Nanobody substitutions against 5-formyltetrahydrofolate cyclo-ligase

A loop glutamate stands out among the aromatic side chains of this site on 5-formyltetrahydrofolate cyclo-ligase from Monoglobus pectinilyticus, the target of the nanobody described here. All structures and effects come from computation, not from experiment.

Target sequence: MNKQEQRRTLRKIRDEIPQELRTLKSSDITEKFLKSDKYISAETVMLYISFGSEPDTFDILDRVISDGKKLAVPLCDSVKCEITAFGADSLSQLKSGSYGILEPDSELIESGVLKPVQSSEIDLVVVPGLGFDKYGYRIGYGKGYYDRFLNGFAGDTIGLCFKECLLDKIYRDEFDIKVDTVITDSDIMCG

Starting nanobody: QVQLQESGGGLVQAGGSLRLSCAASGTIYSNNATGWYRQAPGKERELVASITNGIITEYADSVKGRFTISRDNAKNTVYLQMNSLKPEDTAVYYCAVVVGPGSMGGDLTRYWGQGTQVTVSS

The predicted pose of the binder on its target:
Amino acid sequence: MNKQEQRRTLRKIRDEIPQELRTLKSSDITEKFLKSDKYISAETVMLYISFGSEPDTFDILDRVISDGKKLAVPLCDSVKCEITAFGADSLSQLKSGSYGILEPDSELIESGVLKPVQSSEIDLVVVPGLGFDKYGYRIGYGKGYYDRFLNGFAGDTIGLCFKECLLDKIYRDEFDIKVDTVITDSDIMCG
Amino acid sequence: QVQLQESGGGLVQAGGSLRLSCAASGTIYSNNATGWYRQAPGKERELVASITNGIITEYADSVKGRFTISRDNAKNTVYLQMNSLKPEDTAVYYCAVVVGPGSMGGDLTRYWGQGTQVTVSS
């Protein structure tokens, strides 16, 4: 099975999880994440804004802020396939981009209210993916955004996925970056 | 495939109210931004309101304080409550959603409804 076929299969598995069950599984993931040592000790957390059938990150986004931590969220440059992290103080500072995915409000960036966050300032990055293995490797969406962003990153990394999307082993490319910890609705795996 | 069906449009006098409904068939997640757009004769289609996760809302400046967007996830339906209507609100109103594999872009698809006419008489 090649990576493109794995992506298609994982997407189908994730999409077919019934919505109510997905909500319960996301709640379980959130509880495990918030109790993790990596989250508790982190001062600055970069967290993706969940879309579609991804594990829901909205409760975590809100909790990072209410816990008094610094939240950073990704802004994607789809031409360069690159990510810039921006600080956010409130979910109200997020707006739909031209693709309908929530991102930092461009007007607030232009005015200087939302500022870029350097990767060296980030203690913990929560990494999205279609699937992970128990060693921390992932099947992403095929554009390499996080592999590029995490190249040389010295902080902690956590991947979130539903148990059904945890694979026995993912065949890696030489540029694939693994995460330190994978949290599912059932387990926490340290690689 | 996602199909969107708007309802609730019609003719109303200025100062009146209408409630638009957008029912979706197929899988739409609360994490996807679902919104209302409108197009008046001779003008470009513009965003009126959008909602993501039942919590994050956006409104065009021209409708703030008068329109409220809401979502019923169990019914897979998005509503637009339109109060204090003005003749300038006259347009075809479209529901739209973007779906795709995940938060990092890629193969995104925007689905539109067929539209519902709102006419506000002076």
């Amino acid at each position: 099975m090649n990576k493109q076929e794995q992506r298609r299969t994982l997407r189908k598995i994730r999409d077919e999880i019934p919505q109510e069950l997905r909500t319960l599984k996301s709640s379980d993931i959130t509880e495990k994440f918030l109790k993790s040592d990596k989250y508790i000790s982190a001062e600055t957390v970069m967290l993706y804004i969940s879309f579609g059938s991804e594990p829901d990150t909205f409760d975590i986004l809100d909790r990072v802020i209410s816990d008094g931590k610094k939240l950073a969220v990704p802004l994607c440059d789809s031409v360069k396939c690159e990510i810039t992290a921006f600080g956010a103080d409130s979910l109200s500072q997020l707006k739909s981009g031209s693709y309908g995915i929530l991102e930092p409000d461009s007007e607030l960036i232009e005015s200087g209210v939302l500022k870029p966050v350097q990767s060296s300032e980030i203690d913990l990055v929560v990494v999205p993916g279609l699937g992970f293995d128990k060693y921390g490797y992932r099947i992403g969406y095929g554009k390499g955004y996080y592999d590029r962003f995490l190249n040389g990153f010295a902080g902690d990394t956590i991947g979130l996925c539903f148990k059904e999307c945890l694979l026995d082993k993912i065949y890696r490319d030489e540029f694939d970056i693994k995460v330190d910890t994978v949290i599912t609705d059932s387990d926490i795996m340290c690689g | 495939q996602v199909q969107l069906q708007e309802s609730g449009g019609g003719l109303v006098q200025a100062g009146g109210s209408l409630r638009l409904s957008c029912a979706a068939s197929g899988t739409i997640y609360s994490n996807n931004a679902t919104g209302w757009y409108r197009q008046a004769p001779g003008k470009e289609r513009e965003l009126v309101a959008s909602i993501t996760n039942g919590i994050i809302t956006e409104y065009a400046d021209s409708v703030k304080g008068r329109f409220t967007i809401s979502r019923d996830n169990a019914k897979n339906t998005v509503y637009l409550q339109m109060n204090s209507l003005k003749p300038e609100d006259t347009a075809v109103y479209y529901c739209a959603v973007v779906v795709g594999p995940g938060s990092m872009g890629g193969d995104l698809t925007r689905y539109w409804g067929q539209g519902t006419q709102v006419t506000v008489s002076s």

Numbering runs sequentially along each chain, and residues belong to the nanobody unless assigned to the target. The glutamate, target E54, meets CDR3, while CDR1 and CDR2 cover adjoining surface. Each design modifies the incumbent, the best design so far.

1. What do Y29K, N31V, S50F and G106N do together? In CDR1, Y29 rests on target R22, G52 and S53, and N31 contacts target S50, F51, G52 and F58; the other two positions make only glancing contact. The modelled interaction gets weaker. F50 reaches target G100 and N106 meets target K143, but K29 and V31 largely disengage, a loss that probably outweighs the gains.

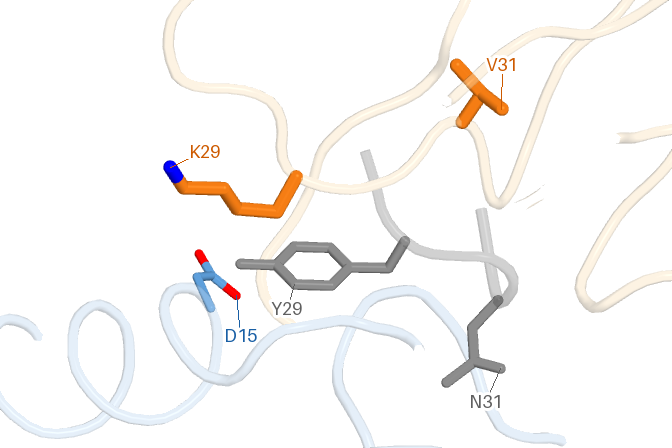
N31V and Y29K near target D15, with the old binder overlaid on the new pose, old side chains gray, new ones orange and target residues blue. In every panel, a dashed line is a polar contact in that particular model; the text goes by what most predictions agree on, which may be fewer bonds.

2. How does Y29K fare alongside N31D, G100K and P101A? Besides the same CDR1 pair, these alter CDR3, where the G100 and P101 backbones hydrogen-bond to target R11 and R14, respectively. The set is predicted to be severely damaging. No reliable complex emerges, so blaming a lysine placed near those arginines remains a guess.

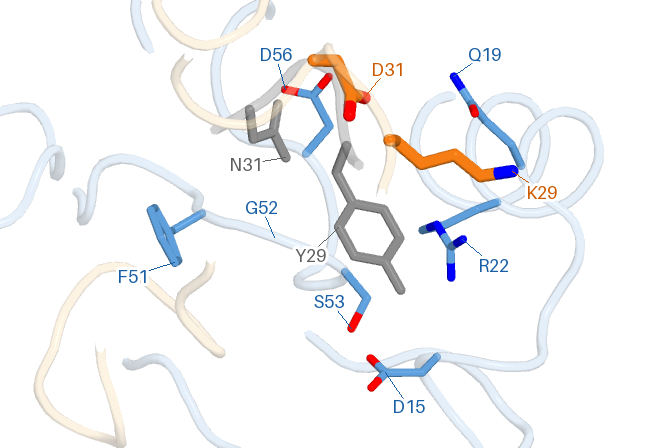
N31D and Y29K, overlaid on the earlier pose, near target R22, F51, G52 and D56.

3. What if Y29K comes with S50K and S103T? S50 in CDR2 grazes target S96, while S103 in CDR3 hydrogen-bonds to target E54 through both backbone and side chain. This is expected to hurt greatly, and the nanobody cannot be placed with confidence. Threonine's extra methyl may crowd the serine's niche, though either lysine could contribute.

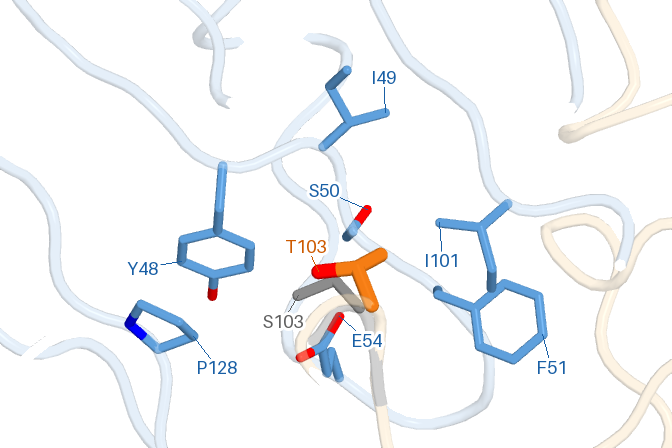
S103T among target Y48, F51, E54 and P128.

4. What follows from I55R, at a CDR2 position with no lasting target contact? The design is predicted to bind more tightly and becomes the incumbent. R55 forms salt bridges with target D59 and D62, lies against target F58 and hydrogen-bonds to its backbone. A long, positive side chain apparently reaches an acidic helix that isoleucine leaves unused.

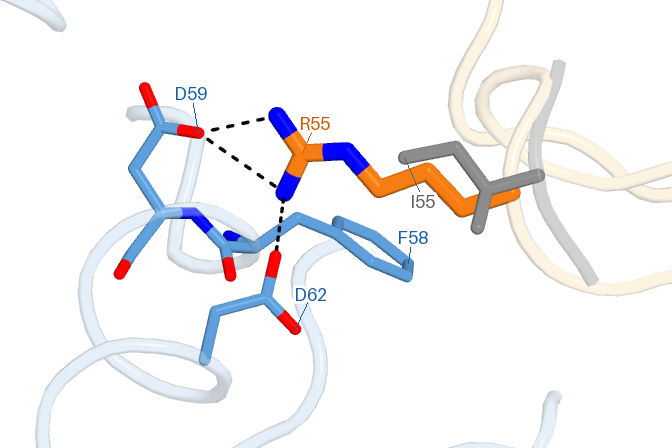
I55R beside target F58, D59 and D62.

5. How does Y29F fare alone, removing the hydroxyl from the ring that lies on target R22, G52 and S53? It is predicted to be deleterious. F29 makes no stable contact, R55 loses its hydrogen bond to target F58, and M104 leaves target Y145. The hydroxyl may help seat CDR1 in this background, though the distant losses have no obvious explanation.

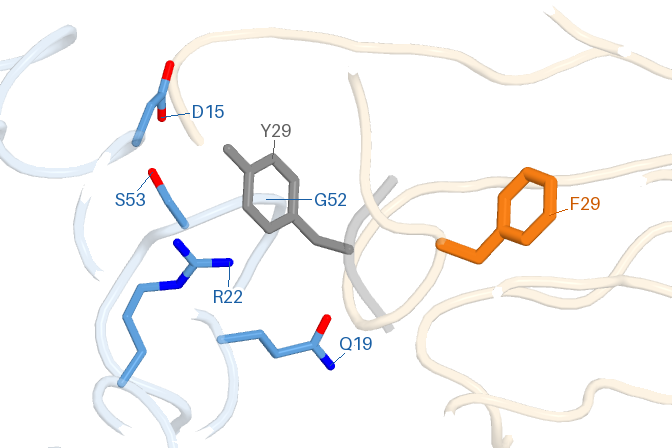
Y29F near target D15, R22, G52 and S53.

6. What comes of N31Y, V98S and P101E? N31 contacts target S50 and F51, V98 touches target G100, and P101 leans on target R11 and Y141. Weaker binding is predicted. E101 preserves the proline's contacts and S98 finds target F51 and Y99. Y31 hydrogen-bonds to target T23 and takes over target R22 and G52 from Y29, suggesting that the two rings compete for one surface.

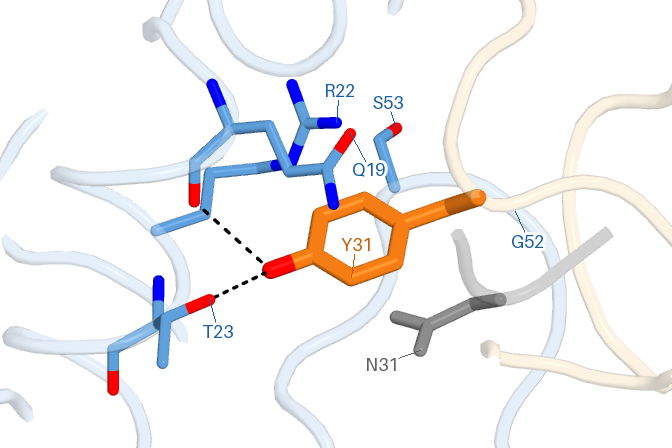
N31Y near target R22, T23 and G52, with the old binder overlaid on the new pose.

7. Does G105R matter, at a CDR3 glycine with no persistent partner? It is predicted to be neutral and is not carried forward. The arginine only brushes target K143, apparently finding nothing to pair with in this version of the loop.

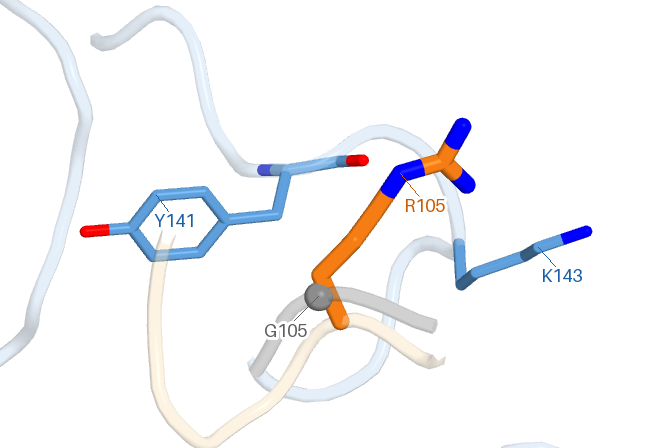
G105R near target Y141 and K143.

8. What happens when Y29F joins V98Y, G105V and G106V? Y29 sits on target R22, G52 and S53, V98 meets target G100, and neither glycine has a regular contact. The combination is predicted to be advantageous, and all four substitutions enter the incumbent. Y98 adds target Y99 and a hydrogen bond to the target S98 backbone. V105 covers target C76, S78 and Y99, and V106 covers target Y141, K143 and Y145. F29 stays seated this time. Since Y29F alone is unfavorable, the broader CDR3 contact probably supplies the gain.

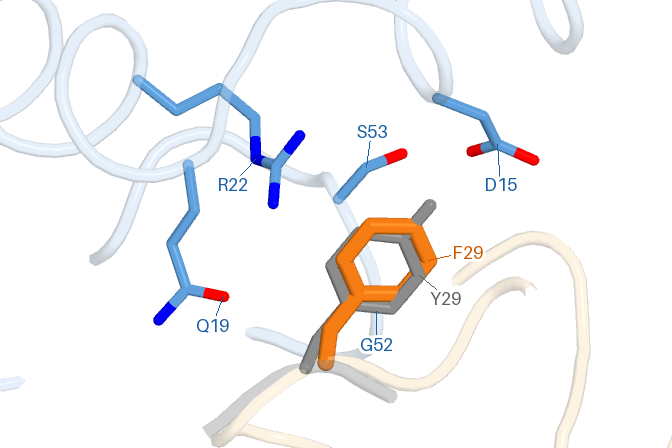
Y29F with target D15, Q19, R22, G52 and S53.

9. What about T52V, M104V and V105R? T52 touches target L102, M104 occupies a pocket including target C76, Y141, Y145 and Y146, and V105 lies on target C76, S78 and Y99. The modelled interaction gets stronger, making this the incumbent. V52 keeps its partner and V104 retains much of the pocket, while R105 adds a salt bridge to target E103 and a hydrogen bond to the target C76 backbone. The contrast with design 7 suggests that arginine needs suitable neighbors to position it.

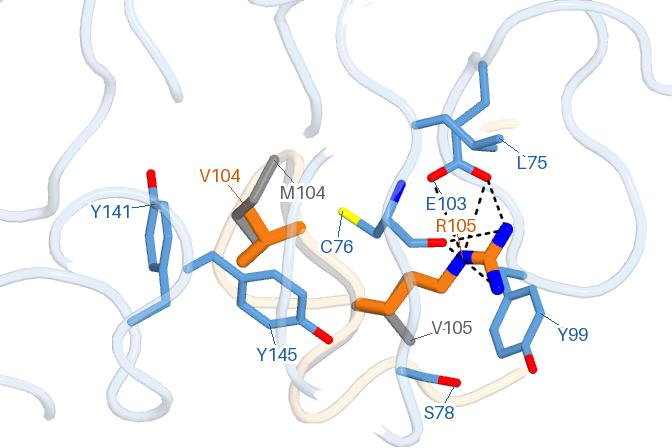
V105R and M104V among target C76, Y99, E103, Y141 and Y145.

10. What is the effect of R105G, which removes the side chain contacting target C76, S78, Y99 and E103? The nanobody is predicted to bind more weakly. Glycine merely skims the surface, and V104 loses target Y141. This single substitution supports a contribution from the arginine, although added loop flexibility may also count.

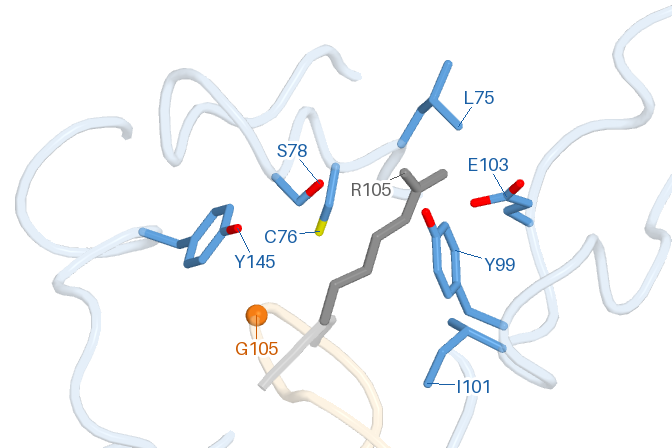
R105G near target C76, S78, Y99 and E103.

11. How does the interface respond to G100L, where the glycine backbone hydrogen-bonds to target R11? The substitution is predicted to be strongly deleterious. Leucine reaches target Y141, but the hydrogen bond disappears, the nanobody shifts and CDR1 contacts rearrange. There is probably no room for a bulky side chain in the incumbent's orientation.

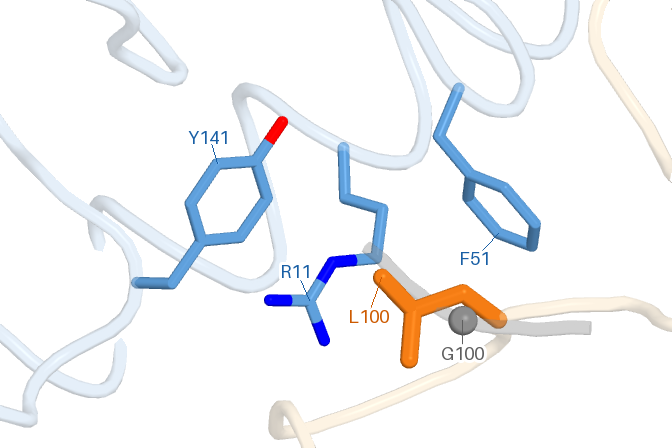
G100L with target R11, F51 and Y141.

12. What do the rings introduced by N53F, Y98H, P101Y and L108Y do? N53 hydrogen-bonds to target D56, Y98 lies along target S98 to G100, P101 meets target R11 and Y141, and L108 touches target F51, Y99 and I101. The modelled interaction gets much weaker. H98 and Y101 keep most contacts, but Y108 retains only target Y99, and positions 53 and 31 both lose their hydrogen bonds to target D56. Covering that carboxylate with phenylalanine may be part of the cost.

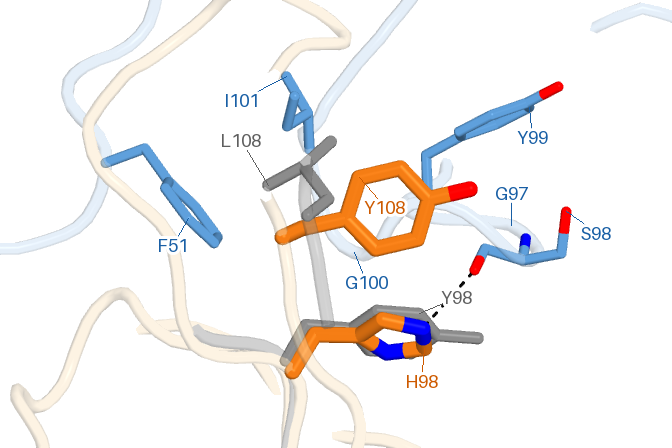
Y98H and L108Y near target F51, S98, Y99 and I101.

13. Where do Y98G, G100F and V104Y lead? Y98 contacts the target Y99 loop, G100 bonds to target R11, and V104 sits in the tyrosine-lined pocket. Far weaker binding is predicted. The nanobody moves, G98 disengages, and Y104 loses target C76 and Y146, although F100 keeps the backbone bond and meets target F51 and I101. Removing one ring while forcing in two others plausibly spoils the fit.

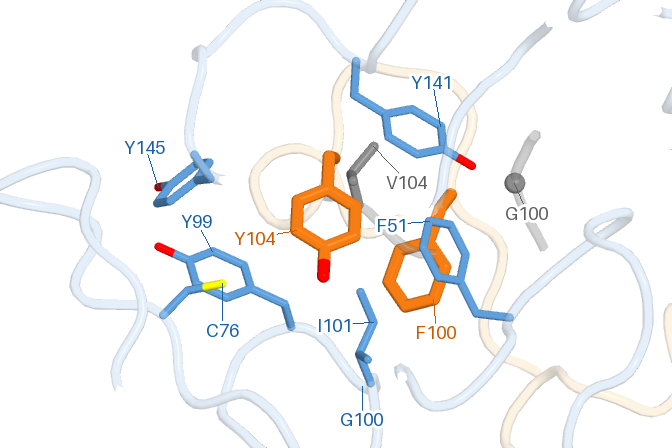
V104Y and G100F near target F51, C76, Y141 and Y145, with the old binder overlaid on the new pose.

14. What results from G102F, S103V, V106D and L108W? G102 lightly touches target F51 and its surroundings, S103 bonds to target E54, V106 lies on target Y141, K143 and Y145, and L108 on target F51, Y99 and I101. The set is expected to hurt badly and yields no trustworthy arrangement. Crowding at 102 and loss of the serine hydroxyl are plausible causes, neither tested alone.

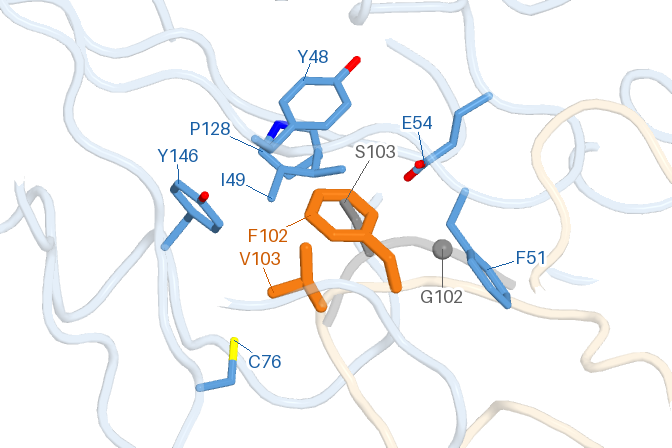
S103V and G102F among target Y48, F51, E54 and P128.

15. How do N53Y, Y98S and S103K fare, replacing residues that hydrogen-bond to target D56, S98 and E54, respectively? They are predicted to be highly damaging, leaving the binding geometry uncertain. Lysine might seem a natural partner for glutamate, but it may be too long for the space serine occupies.

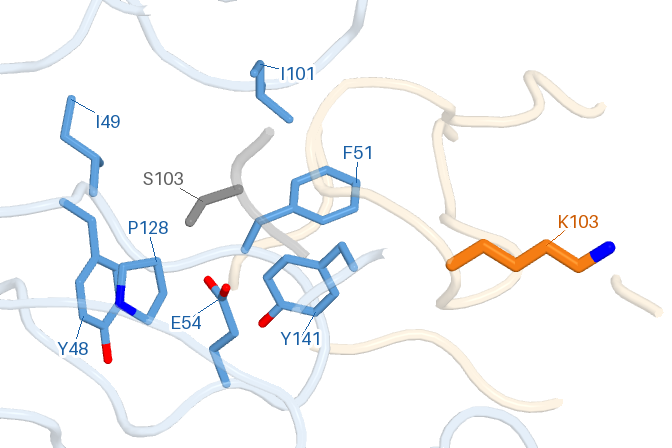
S103K, overlaid on the earlier pose, near target Y48, E54 and P128.

16. What if V52L, V104W and R105M are combined? V52 touches target L102, V104 occupies its pocket, and R105 pairs with target E103. This design is predicted to bind much more weakly. L52 adds target F58 and W104 reaches target P74, I83 and P128, but the salt bridge vanishes and positions 104 to 106 all lose target Y145. The extra hydrophobic contact apparently cannot repay these losses.

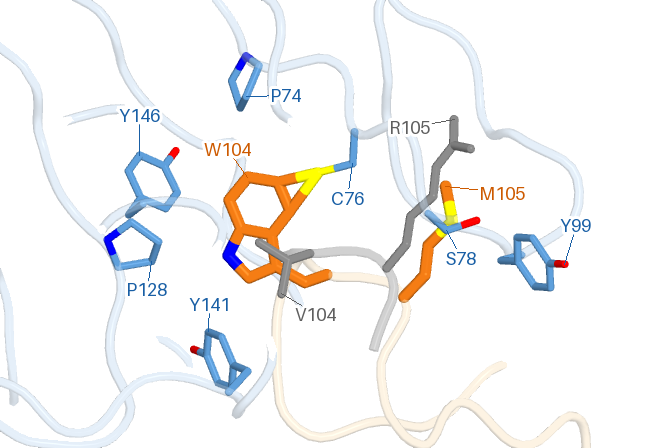
V104W and R105M among target P74, C76, Y99, Y141 and Y146.

17. What do T27I, Y98F, G102E and S103L bring? T27 in CDR1 touches target D15, Y98 lines the target Y99 loop, G102 grazes target E54, and S103 bonds to it. The predicted effect is severely deleterious, with no dependable structure to inspect. E102 may repel the target glutamate just as L103 withdraws its hydroxyl partner.

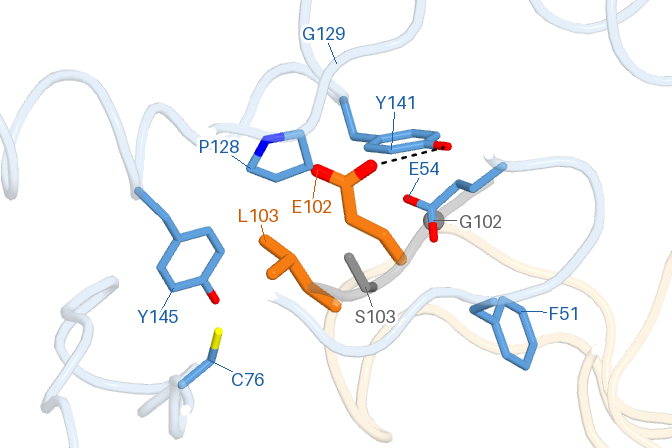
S103L and G102E near target F51, E54, P128 and Y141.

18. Does L108V make a difference, shortening the side chain against target F51, Y99 and I101? It is predicted to be tolerated, with no clear change, so the incumbent stays. Valine only brushes target Y99 and I101, and Y98 loses its hydrogen bond to target S98, suggesting that these contacts contribute little.

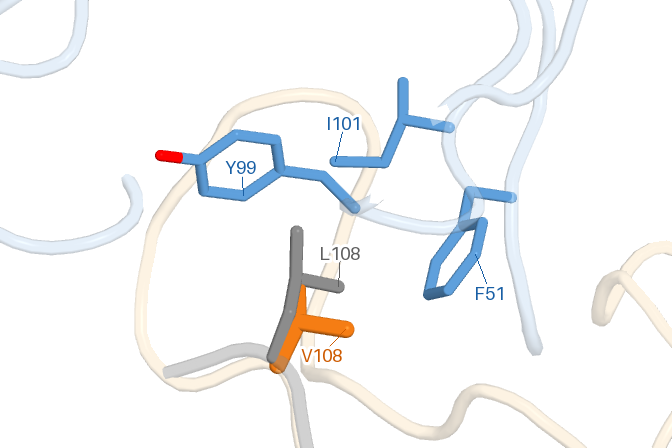
L108V beside target F51, Y99 and I101.

The best overall is design 9, carrying Y29F, T52V, I55R, V98Y, M104V, G105R and G106V. Its interface is modelled with confidence, and it is predicted to bind far more tightly than the starting nanobody.

Final sequence: QVQLQESGGGLVQAGGSLRLSCAASGTIFSNNATGWYRQAPGKERELVASIVNGRITEYADSVKGRFTISRDNAKNTVYLQMNSLKPEDTAVYYCAVYVGPGSVRVDLTRYWGQGTQVTVSS

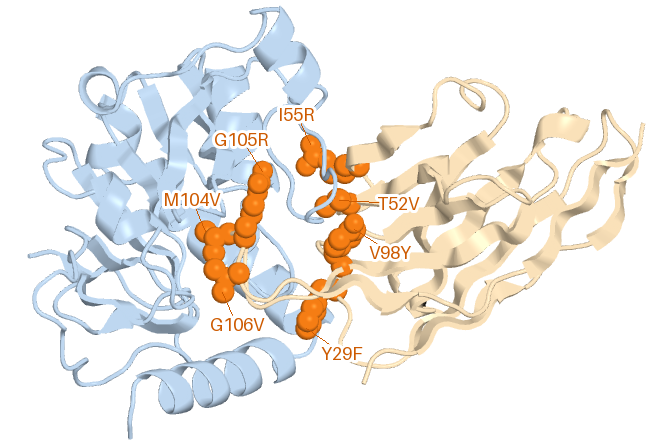
The whole final complex, with the target pale blue, the nanobody pale orange and side chains that differ from the start as orange spheres.

For this target, the predictions favor a CDR3 that stays compact from 100 to 103: glycine and proline by target R11 and R14, then glycine and a serine bonded to target E54. They favor moderate hydrophobic side chains at 104 and 106 against the target's tyrosines, and a ring at 98 beside target Y99. Arginines at 55 and 105 suit target D62 and E103, the latter apparently only with the right neighboring residues. An aromatic residue at 29 and asparagines at 31 and 53, bonded to target D56, complete the modelled interface, while 108 accepts leucine or valine.

The predictions disfavor bulk at 100, where leucine alone is very costly. They also caution against replacing G102 or S103, placing large rings at 104, or putting lysine at 29, although those warnings rest on designs with several substitutions at once.